# Designing a minibinder for a BrnT family toxin

The target is a BrnT family toxin from Alphaproteobacteria, or possibly one domain of it. Its binding site combines a helix, strands and loops, with hydrophobic side chains set among acidic ones.

Target sequence: MLVVMESRFDPAKDAANLQKHKLPLIFGDRIFEDDSHLIIPSIRAEDQEERFKVVGEVEGKLFTAVFTWRGDLPRYISVRRSNNGEERAYRSSC

Starting minibinder, 83 residues: HMTLREVLRKVLKEMPSMSPPKRARVVAEALFEAIRVFKHATGLSPEQQRMKEMLDFAERNIHKLSQREEVRILRDALKALEA

Folding the sequences together gives this model.
């Protein structure tokens, strides 16, 4: 019996992300494996929990995950290839 | 009650064994604690004053720091506290 990881992602969003981007949401954990990864805080107005992007390299390609923190672990909203702006931020990070 | 020095030692010792996303969370929290402590500290040695300036820079540029750079800053902060 597989453990359901609803704390890590919404199963419906996971299915949608797999269909749209060919990536399961848990792929975001692979992005965090890049010790050069960059987190870009996203401050939503008072009506929303904080969202973040993590940008990092997996097997020579840049990916971006959108997530919220659930305790010490991310809950993923989307995972996809990085766009040009995210790539520039990653390349210019310290 | 842990001092900043104790927090940094613990984080730097334990982070390699954490899952990558948990490590990122814990490193970021330790960095914010270091920033807070040095912002309010008095009587800093010259090395500690240079570290405060580095932490002030890190605060202004938090969204531009990779995890590798955050970890380096934590190591430098610990060195400054132990000097």

All structures here are computed, and each verdict reflects a predicted interface rather than a measured affinity. Every mutant is made from, and compared with, the current lead, meaning the best binder design so far.

## The binder's loop and supporting helices

Problem: What does p.His63Tyr do in the loop before helix 4?

Solution: The mutant is predicted to bind better and becomes the current lead. His63 rests against target Pro41, whereas Tyr63 also reaches Ile40. The larger ring probably covers more of this hydrophobic strand. Elsewhere, binder Arg25 loses contact with target Asp72.

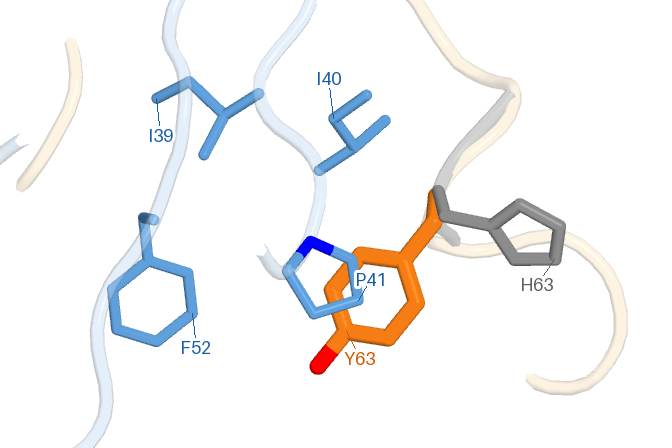
The p.His63Tyr change, with the old side chain gray, the new one orange, and target Ile39, Ile40, Pro41 and Phe52 blue. Here and below, any dashes link polar atoms that lie close in one sampled model; some don't hold up in repeat predictions, and the text doesn't count them.

Problem: Does p.Val7Ala, in helix 1, matter?

Solution: Predicted binding is about the same, so the current lead stays. Neither side chain touches the target consistently.

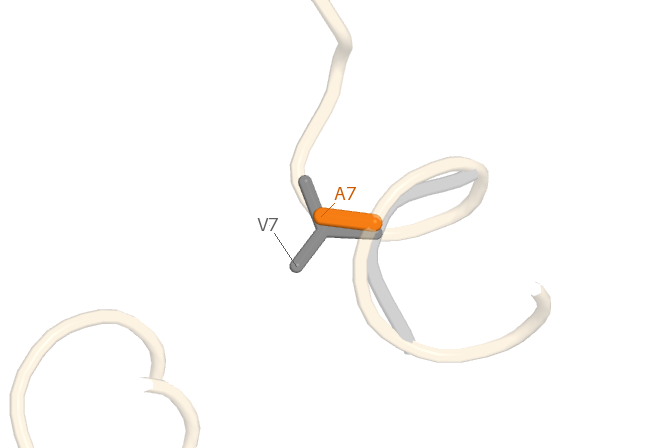
The p.Val7Ala change, with no target residue close enough to draw.

## Helix 2 and the loop

Problem: How does p.Pro21Val/p.Lys64Trp, in helix 2 and the loop, fare?

Solution: It is far less likely to bind, by the model. Pro21 nestles against target Phe32, Leu73 and Pro74, while the Lys64 backbone hydrogen-bonds to that of target Cys94. The mutant cannot be placed reliably, and either the lost proline ring or the bulky tryptophan could be responsible.

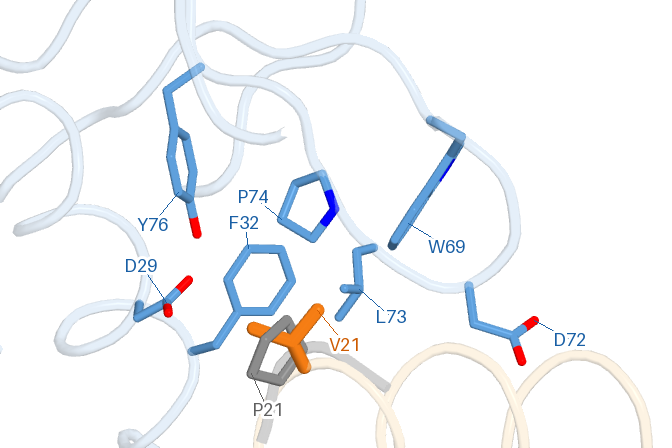
The p.Pro21Val change near target Phe32, Trp69, Leu73 and Pro74.

Problem: What follows from p.Ala24Asn/p.Tyr63Trp, in the same two segments?

Solution: The pair is predicted to bind far worse. Ala24 lies against target Phe32, and Tyr63 against target Ile40 and Pro41. No trustworthy complex emerges afterward. Asparagine may be too polar for its aromatic neighbor, or tryptophan too large for the strand.

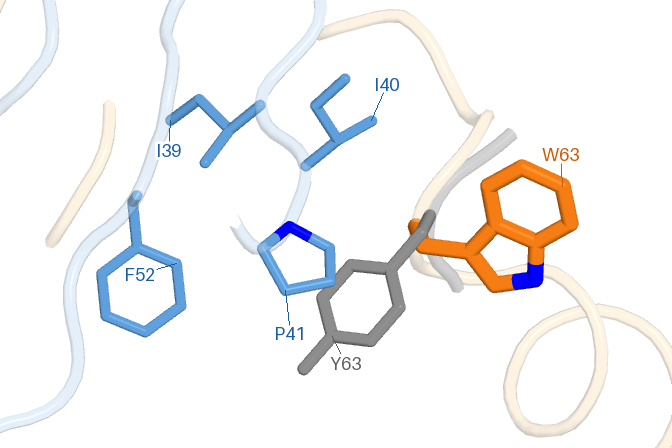
The p.Tyr63Trp change, overlaid on the earlier design's pose, with target Ile39, Ile40, Pro41 and Phe52.

Problem: How does the loop respond to p.Lys64Tyr/p.Ser66Ile?

Solution: By the model, binding becomes far less likely. Both original residues hydrogen-bond to the backbone of target Cys94, and Ser66 also touches target Ser36. The new contacts are uncertain. Isoleucine lacks serine's hydroxyl and may crowd this polar spot, though tyrosine could share the blame.

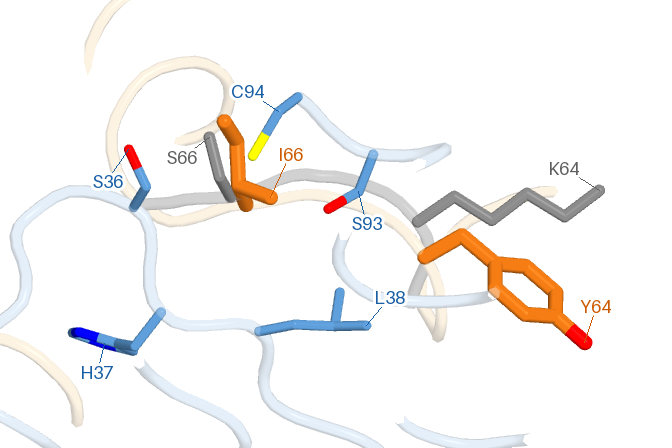
The p.Lys64Tyr/p.Ser66Ile changes near target Ser36, His37, Leu38, Ser93 and Cys94.

Problem: What happens with the single loop change p.Tyr63Ile?

Solution: This mutant is predicted to bind far worse. Tyrosine's packing against target Ile40 and Pro41 gives way to no dependable arrangement. Hydrophobicity alone seems insufficient, perhaps because a short, branched side chain cannot match a flat ring's reach.

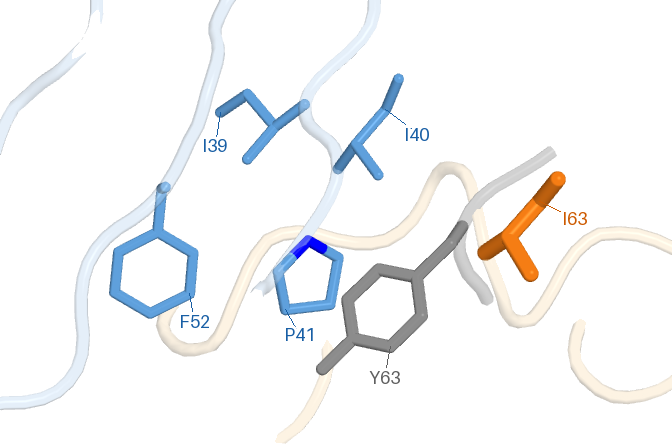
The p.Tyr63Ile change beside target Ile39, Ile40, Pro41 and Phe52.

Problem: What does p.Pro21Thr/p.Ser66Asn do across helix 2 and the loop?

Solution: The model makes it far less likely to bind. Pro21 meets target Phe32, Leu73 and Pro74, and Ser66 meets target Ser36 and Cys94, but the mutant's placement is unresolved. Threonine brings polarity to a hydrophobic patch and asparagine needs more room than serine; their effects cannot be separated.

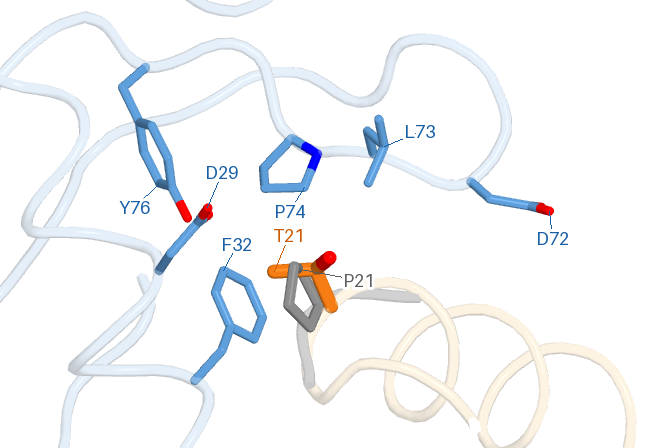
The p.Pro21Thr change near target Phe32, Leu73 and Pro74.

Problem: How does p.Pro20Asn, early in helix 2, compare?

Solution: It is predicted to bind far worse. Asn20 still touches target Phe32 and Glu33, but binder Pro21 loses target Leu73. New contacts, including a salt bridge from binder Lys22 to target Asp72, do not compensate. Proline's rigidity may help seat its neighbor in the hydrophobic patch.

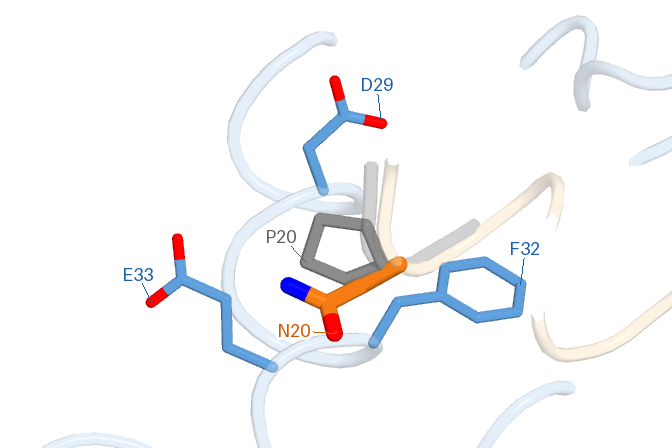
The p.Pro20Asn change beside target Asp29, Phe32 and Glu33.

Problem: Farther along helix 2, what is the effect of p.Arg25Leu?

Solution: The mutant is far less likely to bind, by the model. Arg25 leans on target Trp69 and hydrogen-bonds to the backbone of target Gly71. Leucine's shorter side chain cannot donate that bond, which may explain why no convincing complex forms.

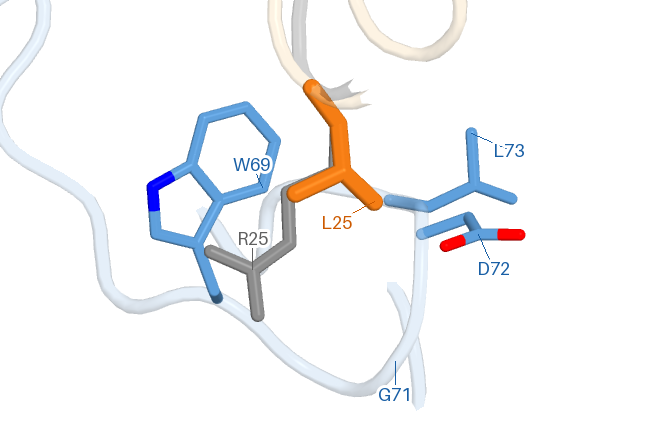
The p.Arg25Leu change, overlaid on the earlier design's pose, with target Trp69, Gly71, Asp72 and Leu73.

Problem: What comes of p.Lys22Glu/p.Leu65Ile, in helix 2 and the loop?

Solution: Predicted binding is far worse. Lys22 rests against target Asp72, whereas Glu22 only grazes Asp72 and Leu73. Binder position 65 brushes target Leu38 before and after, with Ile65 also skimming target Cys94. Repulsion between glutamate and aspartate is a plausible cause, though it is not isolated.

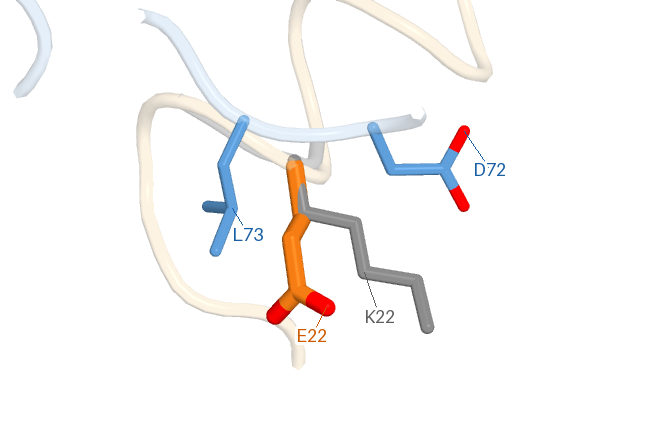
The p.Lys22Glu change beside target Asp72 and Leu73.

## Around the junction of the loop and helix 4

Problem: How does p.Tyr63Ile/p.Arg68Lys, spanning the loop and helix 4, fare?

Solution: It is predicted to bind far worse. Ile63 keeps target Pro41 but loses Ile40. Lys68 retains the backbone hydrogen bond to target Asp35 but drops arginine's bond to target Ser36. Since p.Tyr63Ile alone is similarly costly, the missing ring is the likelier cause.

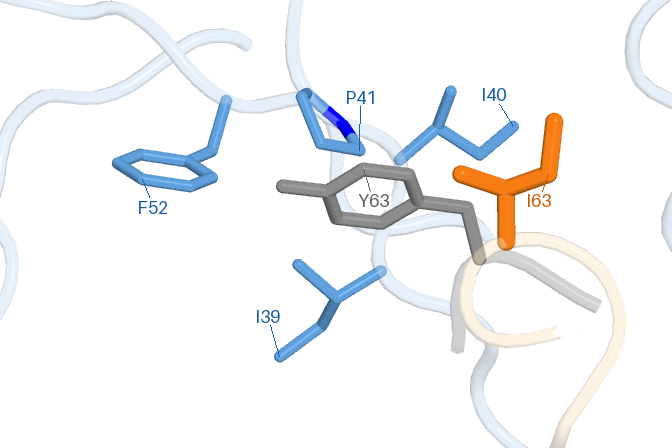
The p.Tyr63Ile change with target Ile39, Ile40, Pro41 and Phe52.

Problem: What about p.Glu59Asp/p.Arg68Lys, in helices 3 and 4?

Solution: This pair is more likely to bind, by the model, and both changes enter the current lead. Position 59 has no lasting target contact either way. Lys68 again keeps target Asp35 and loses Ser36, while binder Leu65 now settles against target Cys94. The loop may sit more snugly, but neither change can be credited alone.

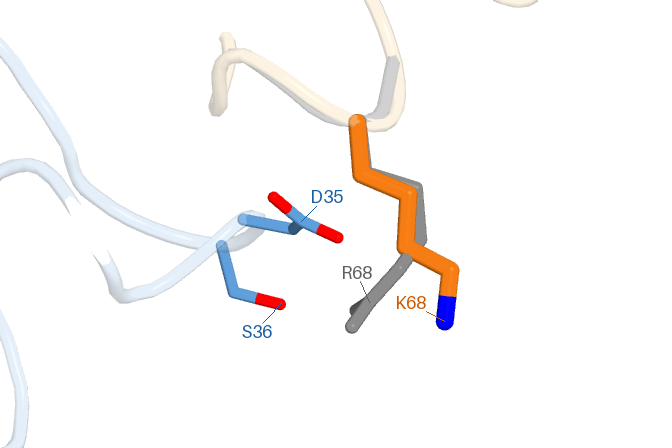
The p.Arg68Lys change beside target Asp35 and Ser36.

Problem: What does p.Lys64Gly do in the loop?

Solution: The prediction is far worse binding. The backbone hydrogen bond to target Cys94 survives, but binder Leu65 loses its packing there. Glycine's flexibility may loosen the loop, so a side chain can matter even where the backbone makes the contact.

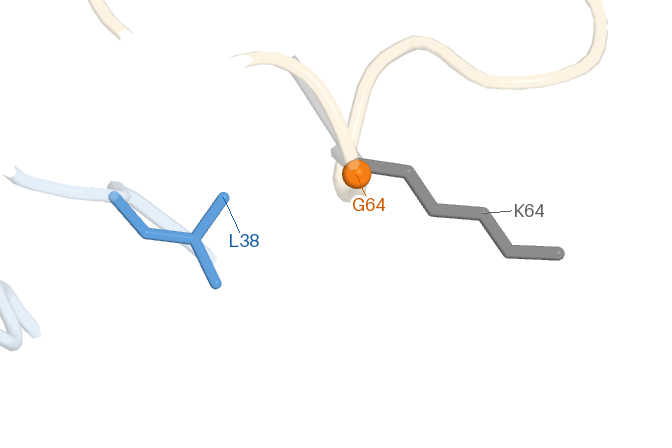
The p.Lys64Gly change near target Leu38.

Problem: How does p.Arg25Lys/p.Lys64Glu, in helix 2 and the loop, compare?

Solution: By the model, it is far less likely to bind. In the current lead, Arg25 touches target Trp69 and Lys64 bonds to target Cys94; the mutant has no reliable placement. Lysine lacks arginine's flat guanidinium group, and glutamate may be repelled by the target's C-terminal carboxylate. Either could contribute.

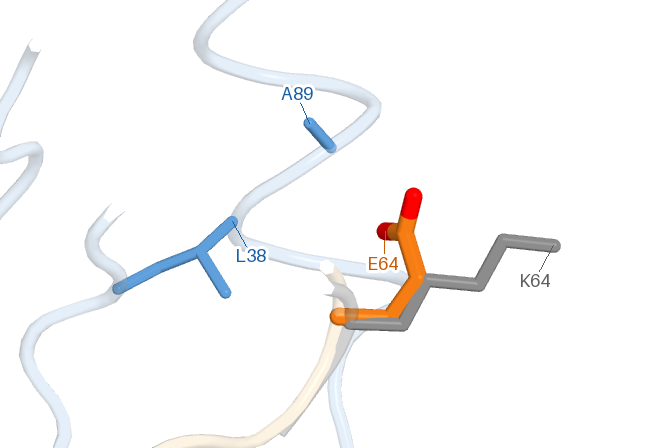
The p.Lys64Glu change, overlaid on the earlier design's pose, with target Leu38 and Ala89.

## The helices behind the contact surface

Problem: What does the charge reversal p.Glu70Lys do in helix 4?

Solution: The mutant is predicted to bind better and becomes the current lead. Neither residue contacts the target steadily. Binder Lys68 gains a hydrogen bond to target Ser36, while binder Arg23 loses a salt bridge to target Asp35. These contacts do not clearly explain the gain, although extra positive charge may suit the acidic site.

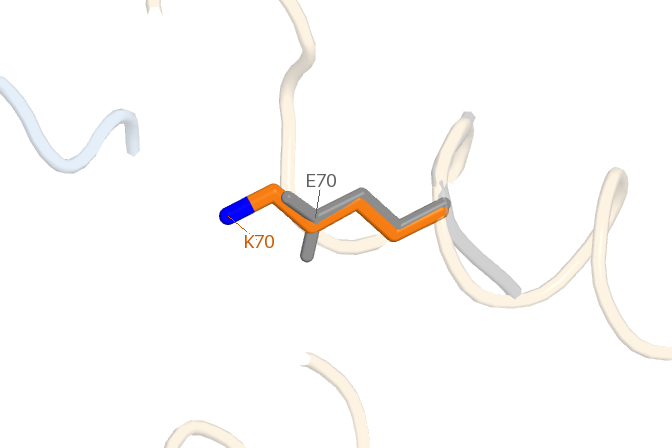
The p.Glu70Lys change, with no target residue near enough to show.

Problem: Does p.Phe32Leu, in the binder's helix 2, matter?

Solution: It is about as likely to bind, by the model, and is not kept. Neither the ring nor its smaller replacement maintains contact with the target.

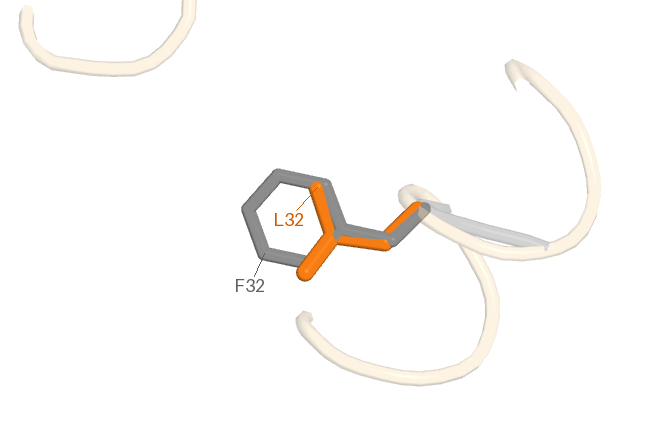
The binder's p.Phe32Leu change, with no target residue within drawing range.

Problem: What does p.Gln49Arg do in helix 3?

Solution: Predicted binding is essentially unchanged, and the current lead stands. Neither residue engages the target consistently, and added positive charge apparently does not help everywhere.

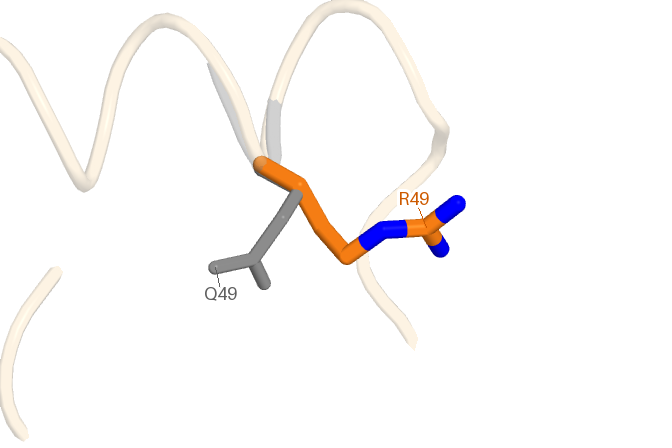
The p.Gln49Arg change, with no target residue close enough to appear.

## The whole interface

The best design carries p.Glu59Asp/p.His63Tyr/p.Arg68Lys/p.Glu70Lys and is predicted to bind far better than the start, with a confidently modelled interface.

Final sequence: HMTLREVLRKVLKEMPSMSPPKRARVVAEALFEAIRVFKHATGLSPEQQRMKEMLDFADRNIYKLSQKEKVRILRDALKALEA

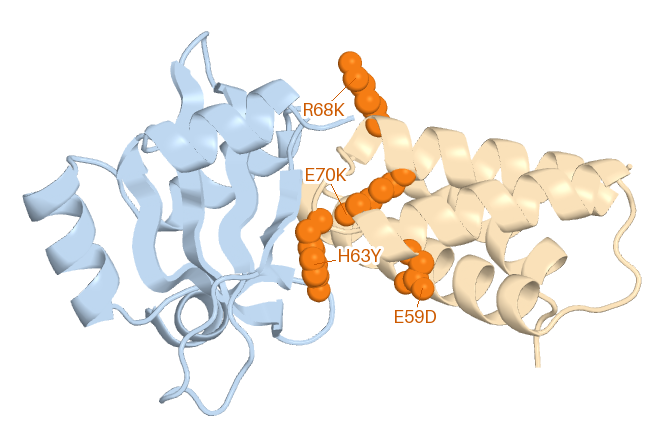
The final complex, with the target pale blue, the binder pale orange, and side chains that differ from the start as orange spheres.

The predictions favor a binder with two contact regions. In helix 2, compact Pro20, Pro21 and Ala24 cover the hydrophobic patch around target Phe32. Positively charged Lys22 meets target Asp72, and long Arg25 reaches target Trp69 and Gly71. Single changes support proline at 20 and arginine at 25; evidence for the others comes only from pairs.

In the binder's loop and helix 4, the predictions favor Tyr63 over target Ile40 and Pro41, lysine rather than glycine at 64 and, more tentatively, small, polar Ser66. Binder residues 64, 66, 67 and 68 form backbone hydrogen bonds with target Cys94, His37 and Asp35. Lysine is preferred to glutamate at binder position 70, while Asp59 and Lys68 are supported only together.

The predictions argue against making the binder's positions 20 or 64 more flexible, or putting aliphatic side chains at 25 or 63. Less certainly, they discourage placing a negative charge opposite target Asp72.